The target is a WYL domain-containing protein from Brevibacillus.

Target sequence: MRSELERYCQRQQTVELIYLSRSGETTKRAVKIIAVNGDRIKAYCYTRRAYRVFCLANILAVAPRDDQAAGM

Starting antibody Fv, with heavy (HC) and light (LC) chains each numbered sequentially: VH: EVQLQQSGPDLVKPGASVKISCKTSGYNFLGEDMHWVKQSHGKSLEWIGGIAPRVGIISYNQKFKDKATMTVDKSSSTGYMELRSLTSEDSAVYYCTRDESTDPEGSYLAYWGQGTLVTVSS VL: DIQMTQTTSSLSASLGDRVTITCSASQGIKNELNWYQQKPDGTVKLLIYYASSSSSGVPSRFSGSGSGTDYSLTISNLEPEDIATYYCQQSYSYPLTFGGGTKLEIK

Structure prediction before any mutation:
Amino acid sequence: MRSELERYCQRQQTVELIYLSRSGETTKRAVKIIAVNGDRIKAYCYTRRAYRVFCLANILAVAPRDDQAAGM
Amino acid sequence: EVQLQQSGPDLVKPGASVKISCKTSGYNFLGEDMHWVKQSHGKSLEWIGGIAPRVGIISYNQKFKDKATMTVDKSSSTGYMELRSLTSEDSAVYYCTRDESTDPEGSYLAYWGQGTLVTVSS
Amino acid sequence: DIQMTQTTSSLSASLGDRVTITCSASQGIKNELNWYQQKPDGTVKLLIYYASSSSSGVPSRFSGSGSGTDYSLTISNLEPEDIATYYCQQSYSYPLTFGGGTKLEIK
Repeated sequence: MRSELERYCQRQQTVELIYLSRSGETTKRAVKIIAVNGDRIKAYCYTRRAYRVFCLANILAVAPRDDQAAGM
Repeated sequence: EVQLQQSGPDLVKPGASVKISCKTSGYNFLGEDMHWVKQSHGKSLEWIGGIAPRVGIISYNQKFKDKATMTVDKSSSTGYMELRSLTSEDSAVYYCTRDESTDPEGSYLAYWGQGTLVTVSS
Repeated sequence: DIQMTQTTSSLSASLGDRVTITCSASQGIKNELNWYQQKPDGTVKLLIYYASSSSSGVPSRFSGSGSGTDYSLTISNLEPEDIATYYCQQSYSYPLTFGGGTKLEIK
């Protein structure tokens, strides 16, 4: 998970996160990862138009979203 | 203990600039975002913008994008906000605040500086 | 931009009263709503975040509720130190926006 997130961060790749929220719900978030730091990431959330912090342990899945996202 | 200590009040002339400081202590300055908020006399609070000191990301309220410039000095754990081309409408109390969020359900402004009064006189 | 509306700008109450301050958003904000207290000297303190979560050190007589677009701050058993102006603020999207404030006064 961590290394995958770091690659998406380096590529400036928009991703979808499946995230376990504080209430116990699973949520789907379209984000651009800005930094991976310790047990957290900082990302821009497109639906909220705001920067948010995500705990790595609560990221259940990640997938690329942009049709233009070609791996290097 | 978390503290945000702002510079003292300023009386300035129209057309000038002012730079407000916000010295922080009691937390990891690089770990949390700093925000700036304006309160005009008898009016509500307006968000000016936020800055993430670790990565240097800056988000401005579009209303203030051409008025305010936020910067940080990591070595002194101090944030700054400069207001330029001052008019009487810029007379207000300005607050620095610390955004505290450990989850993506939103942020909240947990700690506030004491405020800095800026008075623009003709 | 999301507009936050506090229709009551001033509210009078007696010590010991139960007071409710309301706030509405121009769109759903999924409980990403905070409440702040500003004392007459200008000091600002976070009371409630995420609609109903209490900030550290906030007396239990302060409680938040609501969902969607409609939110409330309730002060049970009003005390003299509760005389202040109360602001709601949404953190759902940038720009962050505040309600107009509700000034709480003693009769």

Every structure here is predicted, and every binding outcome is inferred from those structures rather than measured.

## Round 1: HC 103

The first swap is D to S at HC position 103, where the aspartate forms a salt bridge with target R22. The predicted effect is neutral, so the starting sequence remains the working design. Serine only grazes target V53, while HC E105 trades its salt bridge with target R29 for a hydrogen bond to the target R22 backbone, perhaps offsetting the losses.

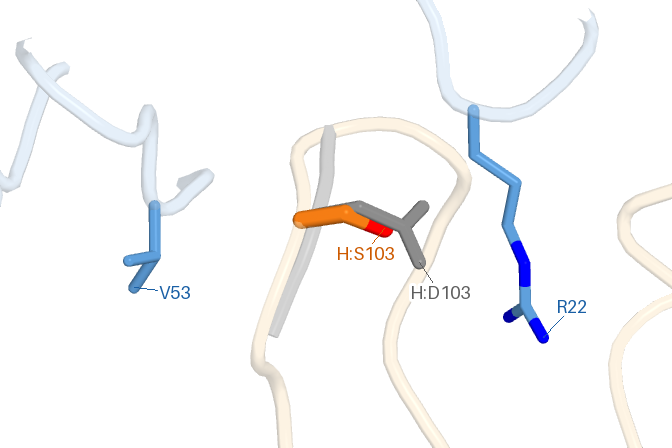
D to S at HC 103, with the old side chain in gray, the new in orange, and target R22 and V53 in blue. Dashes in these pictures mark polar contacts in a single prediction; a bond that most other predictions lack is treated as absent in the text.

## Round 2: HC 54

HC R54 makes only glancing contact with target N37. Swapping R to Y at this position has a positive predicted effect and is carried forward. Tyrosine hydrogen-bonds to target Q12, rests against I34 and bonds through its backbone to Y51. The pose shifts: the HC L30 backbone bonds to target Y51, and HC E32 replaces HC D33 as the salt-bridge partner of target K42. A ring with a polar tip probably suits this partly hydrophobic patch better than a positive charge.

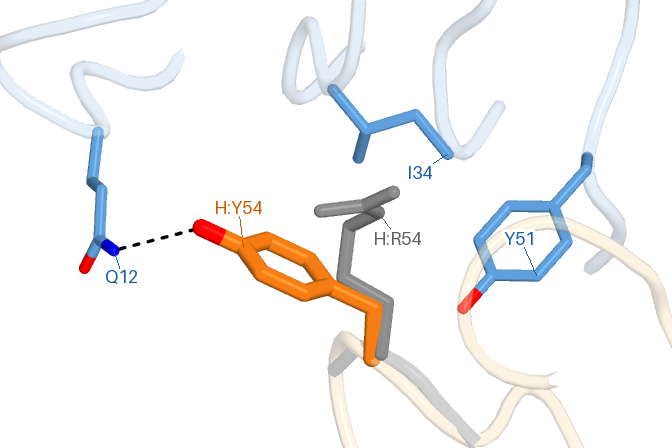
R to Y at HC 54 beside target Q12, I34 and Y51, with the old binder overlaid on the new pose.

## Round 3: HC 107

Next comes S to R at HC position 107, where serine lightly brushes target R52. The predicted effect is negative, and serine stays. Arginine lies against target A50 and R52, bringing like charges together, and HC D33 loses its hold on target A50 and the Y51 backbone. Repulsion, crowding or both may be responsible.

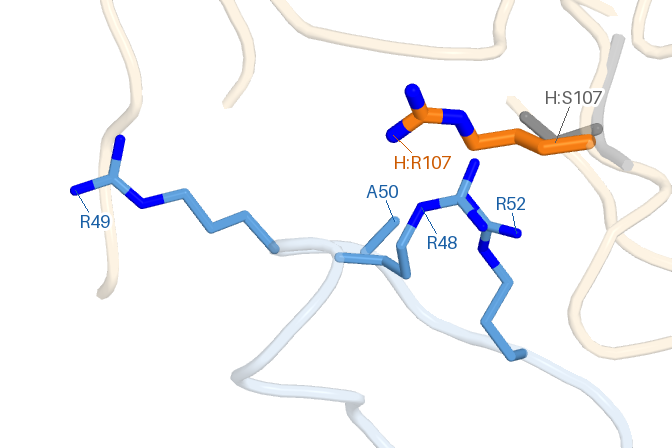
S to R at HC 107, near target A50 and R52.

## Round 4: HC 106

This round swaps G to D at HC position 106, which scarcely reaches target R52. With a positive predicted effect, the swap joins the working design. Aspartate takes over the salt bridge to target R22 from HC D103, which now bonds to that residue's backbone. HC T102 also hydrogen-bonds to target R22, and HC S101 to the target V53 backbone. This network appears to outweigh the bonds lost at target R29.

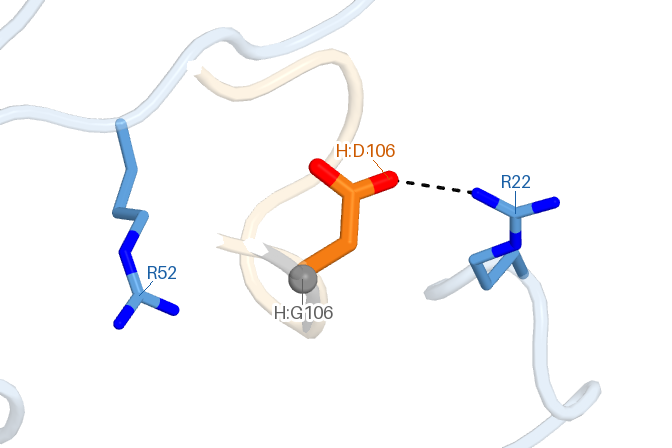
G to D at HC 106, with target R22 and R52.

## Round 5: HC 33

HC D33 sits against target A50 and Y51 and hydrogen-bonds to the Y51 backbone. For D to W at this position, the predicted effect is strongly negative, and the swap is dropped. Tryptophan contacts target Y44, R49 and Y51, but the aspartate's hydrogen bond disappears, as does that between HC L30 and target Y51. Aromatic bulk seems a poor substitute for these bonds.

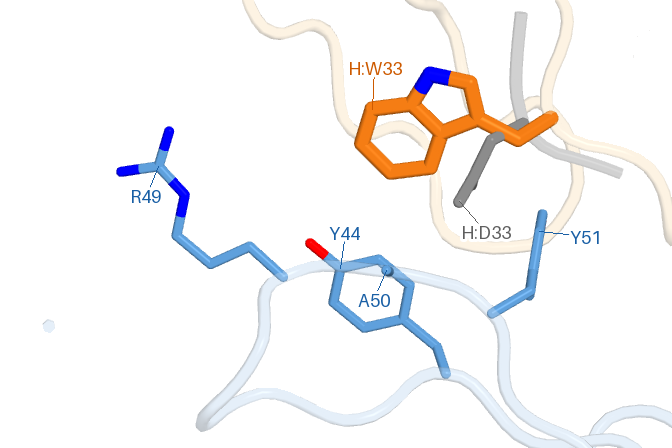
D to W at HC 33, among target Y44, R49, A50 and Y51.

## Round 6: HC 31

The swap is G to I at HC position 31, where glycine skims target I34, K42 and Y51. Its predicted effect is strongly negative, so glycine remains. Isoleucine finds no lasting partner, and HC L30 and D33 lose their hydrogen bonds to target Y51. Branching right beside the backbone may distort the loop.

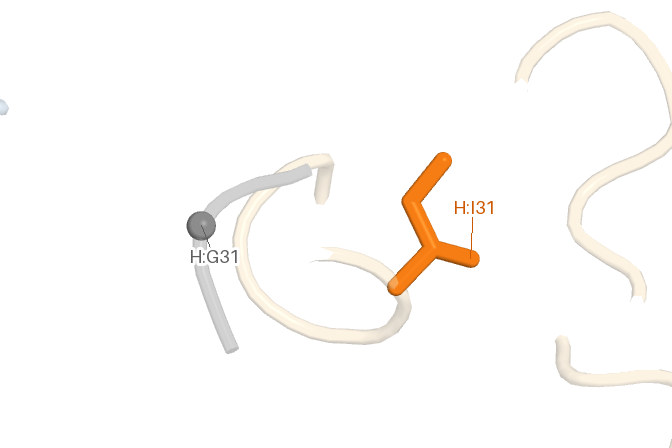
G to I at HC 31, with the old binder overlaid on the new pose and no target residue near enough to draw.

## Round 7: HC 31

The same glycine, loosely touching target I34, K42 and Y51, now undergoes G to L at HC position 31. The predicted effect is positive, and the working design takes the leucine. It nestles against target I34, and its backbone hydrogen-bonds to target K42. Elsewhere, the LC Y92 backbone bonds to target R48. Leucine branches one carbon farther out than isoleucine, which plausibly allows hydrophobic contact without straining the loop.

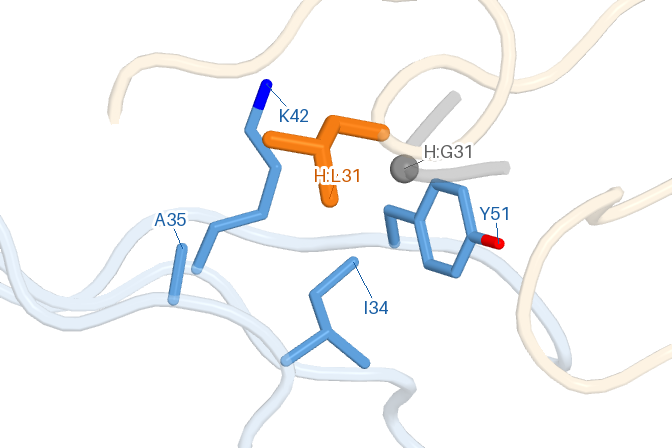
G to L at HC 31, beside target I34, K42 and Y51.

## Round 8: HC 105

HC E105 contacts target S21, hydrogen-bonds to S23 and lies near the like-charged target E25. The swap of E to D here is neutral in its predicted effect and is not kept. The shorter acid instead forms salt bridges with target R29 and R48, while HC T102 loses its bond to target R22. The gains and losses apparently cancel.

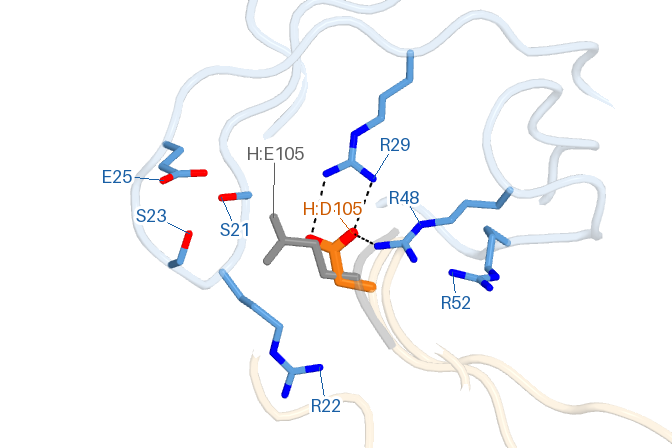
E to D at HC 105, with target S21, S23, E25, R29 and R48.

## Round 9: HC 107

S to W at HC position 107 replaces the serine at the fringe of target R52. A large negative predicted effect leaves the working design unchanged. Tryptophan presses against target A50 and R52, but HC D33 parts from target A50 and HC P53 from target Y51. Since both arginine and uncharged tryptophan fare badly here, size is the likelier shared problem.

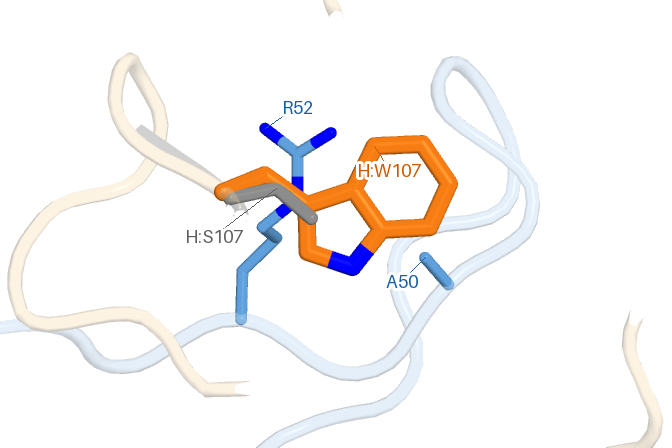
S to W at HC 107, next to target A50 and R52.

## Round 10: HC 58

This round tests I to T at HC position 58, which has no persistent contact with the target. The prediction is essentially unchanged, and isoleucine is retained. Threonine finds no partner either, suggesting that this side chain lies outside the interface.

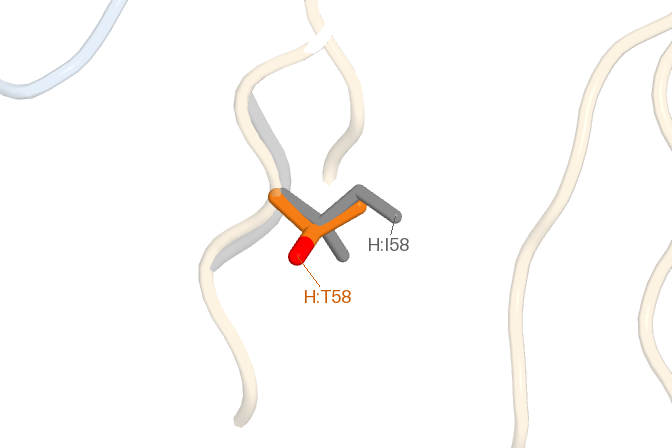
I to T at HC 58, with no target residue near enough to draw.

## Round 11: HC 101

HC S101 lies against target R52 and hydrogen-bonds to the V53 backbone. Swapping S to Q here has a strongly negative predicted effect, so serine stays. Glutamine preserves those contacts and adds a bond to the target Y51 backbone, yet HC D33, P53 and T102 lose contacts with target A50, Y51 and R22, respectively. The longer side chain probably displaces its neighbors.

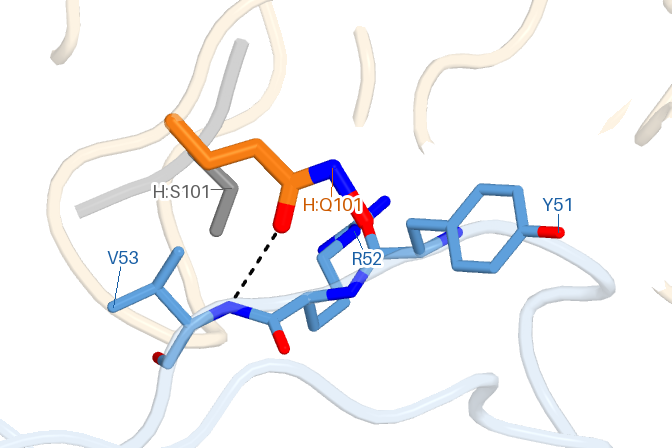
S to Q at HC 101, alongside target Y51, R52 and V53.

## Round 12: HC 101

S to M at HC position 101 replaces the same serine, which touches target R52 and bonds to V53. Again the predicted effect is strongly negative, and the swap is discarded. Methionine spans target Y51, R52 and V53 without the serine's hydrogen bond, and HC L30 and D33 lose their bonds to target Y51. The site seems too tight for a long side chain, polar or not.

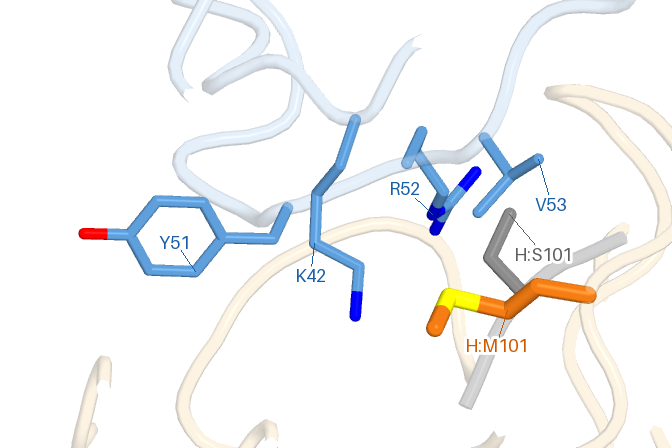
S to M at HC 101, with target K42, Y51, R52 and V53.

## Round 13: HC 30

The next swap is L to F at HC position 30, whose backbone hydrogen-bonds to target Y51. The predicted effect is large and negative, and leucine is kept. Phenylalanine contacts target A35, N37, R40, I41 and K42 in a shifted pose, which separates HC L31 from target I34 and K42 and breaks the HC E32 salt bridge. Accommodating the ring likely costs more than its contacts return.

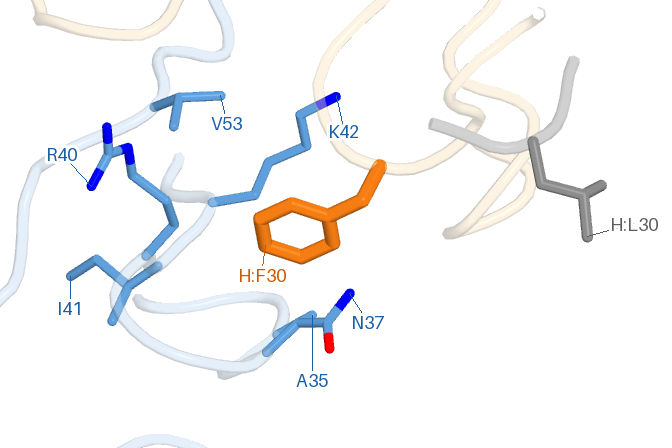
L to F at HC 30 near target A35, N37, R40, I41 and K42, with the old binder overlaid on the new pose.

## Round 14: HC 104

HC P104 fits against target Y19, R29 and F54, with its backbone bonded to target R52. P to M at this position proves strongly negative in the prediction and is set aside. Methionine retains these contacts and adds a backbone bond with target V53, while HC T102 exchanges target R22 for R40. The contacts do not explain so large a penalty, though proline's rigidity may matter.

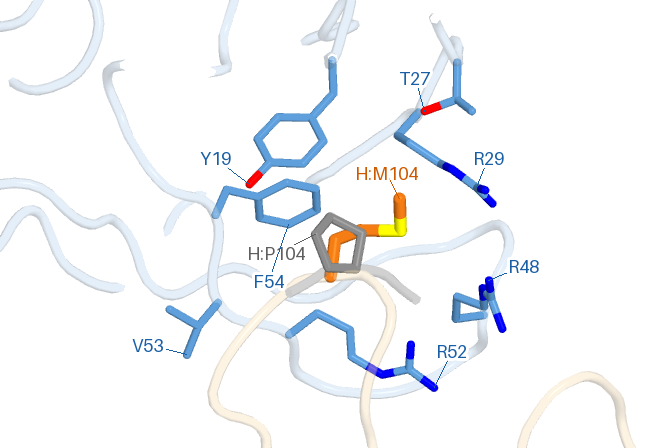
P to M at HC 104, among target Y19, R29, R52, V53 and F54.

## Round 15: LC 94

LC Y94 leans on target R49 and hydrogen-bonds to its backbone. For Y to E at this position the predicted effect is negative, so tyrosine remains. Glutamate stays against target R49 and forms a salt bridge with it, but the backbone bond is lost, along with that between LC Y92 and target R48. Charge pairing apparently cannot replace the ring's fit.

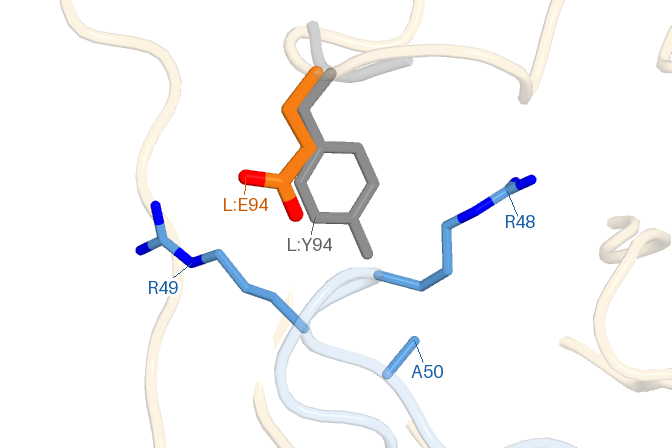
Y to E at LC 94, beside target R48, R49 and A50.

## The final design

The best design overall carries R to Y at HC position 54, G to D at HC position 106 and G to L at HC position 31. Relative to the start, their combined predicted effect is strongly positive, and the interface is modelled with confidence.

Final sequence: VH: EVQLQQSGPDLVKPGASVKISCKTSGYNFLLEDMHWVKQSHGKSLEWIGGIAPYVGIISYNQKFKDKATMTVDKSSSTGYMELRSLTSEDSAVYYCTRDESTDPEDSYLAYWGQGTLVTVSS VL: DIQMTQTTSSLSASLGDRVTITCSASQGIKNELNWYQQKPDGTVKLLIYYASSSSSGVPSRFSGSGSGTDYSLTISNLEPEDIATYYCQQSYSYPLTFGGGTKLEIK

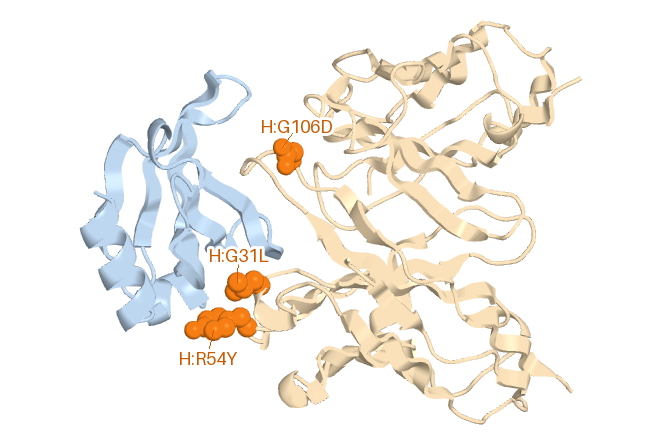
The final complex, with the target in pale blue, the binder in pale orange and the changed side chains as orange spheres.

The predictions favor a binder that covers target I34 with hydrophobic side chains, leucine at HC 31 and tyrosine at HC 54, and meets basic residues with well-placed acids: HC D106 for target R22, HC E32 for target K42 and LC E32 for target R48. They also favor keeping the hydrogen bonds along the target strand from R49 to V53, made by HC L30, D33, S101 and P104 and by LC Y94, with the proline seated against target Y19 and F54.

HC 58, 103 and 105 tolerate the swaps tried, without predicted gain. The predictions disfavor bulky replacements at HC 33, 101 and 107, phenylalanine at HC 30, isoleucine at HC 31, methionine at HC 104 and glutamate at LC 94. A side chain that gains contacts of its own can still weaken predicted binding, most plausibly by unsettling the residues around it.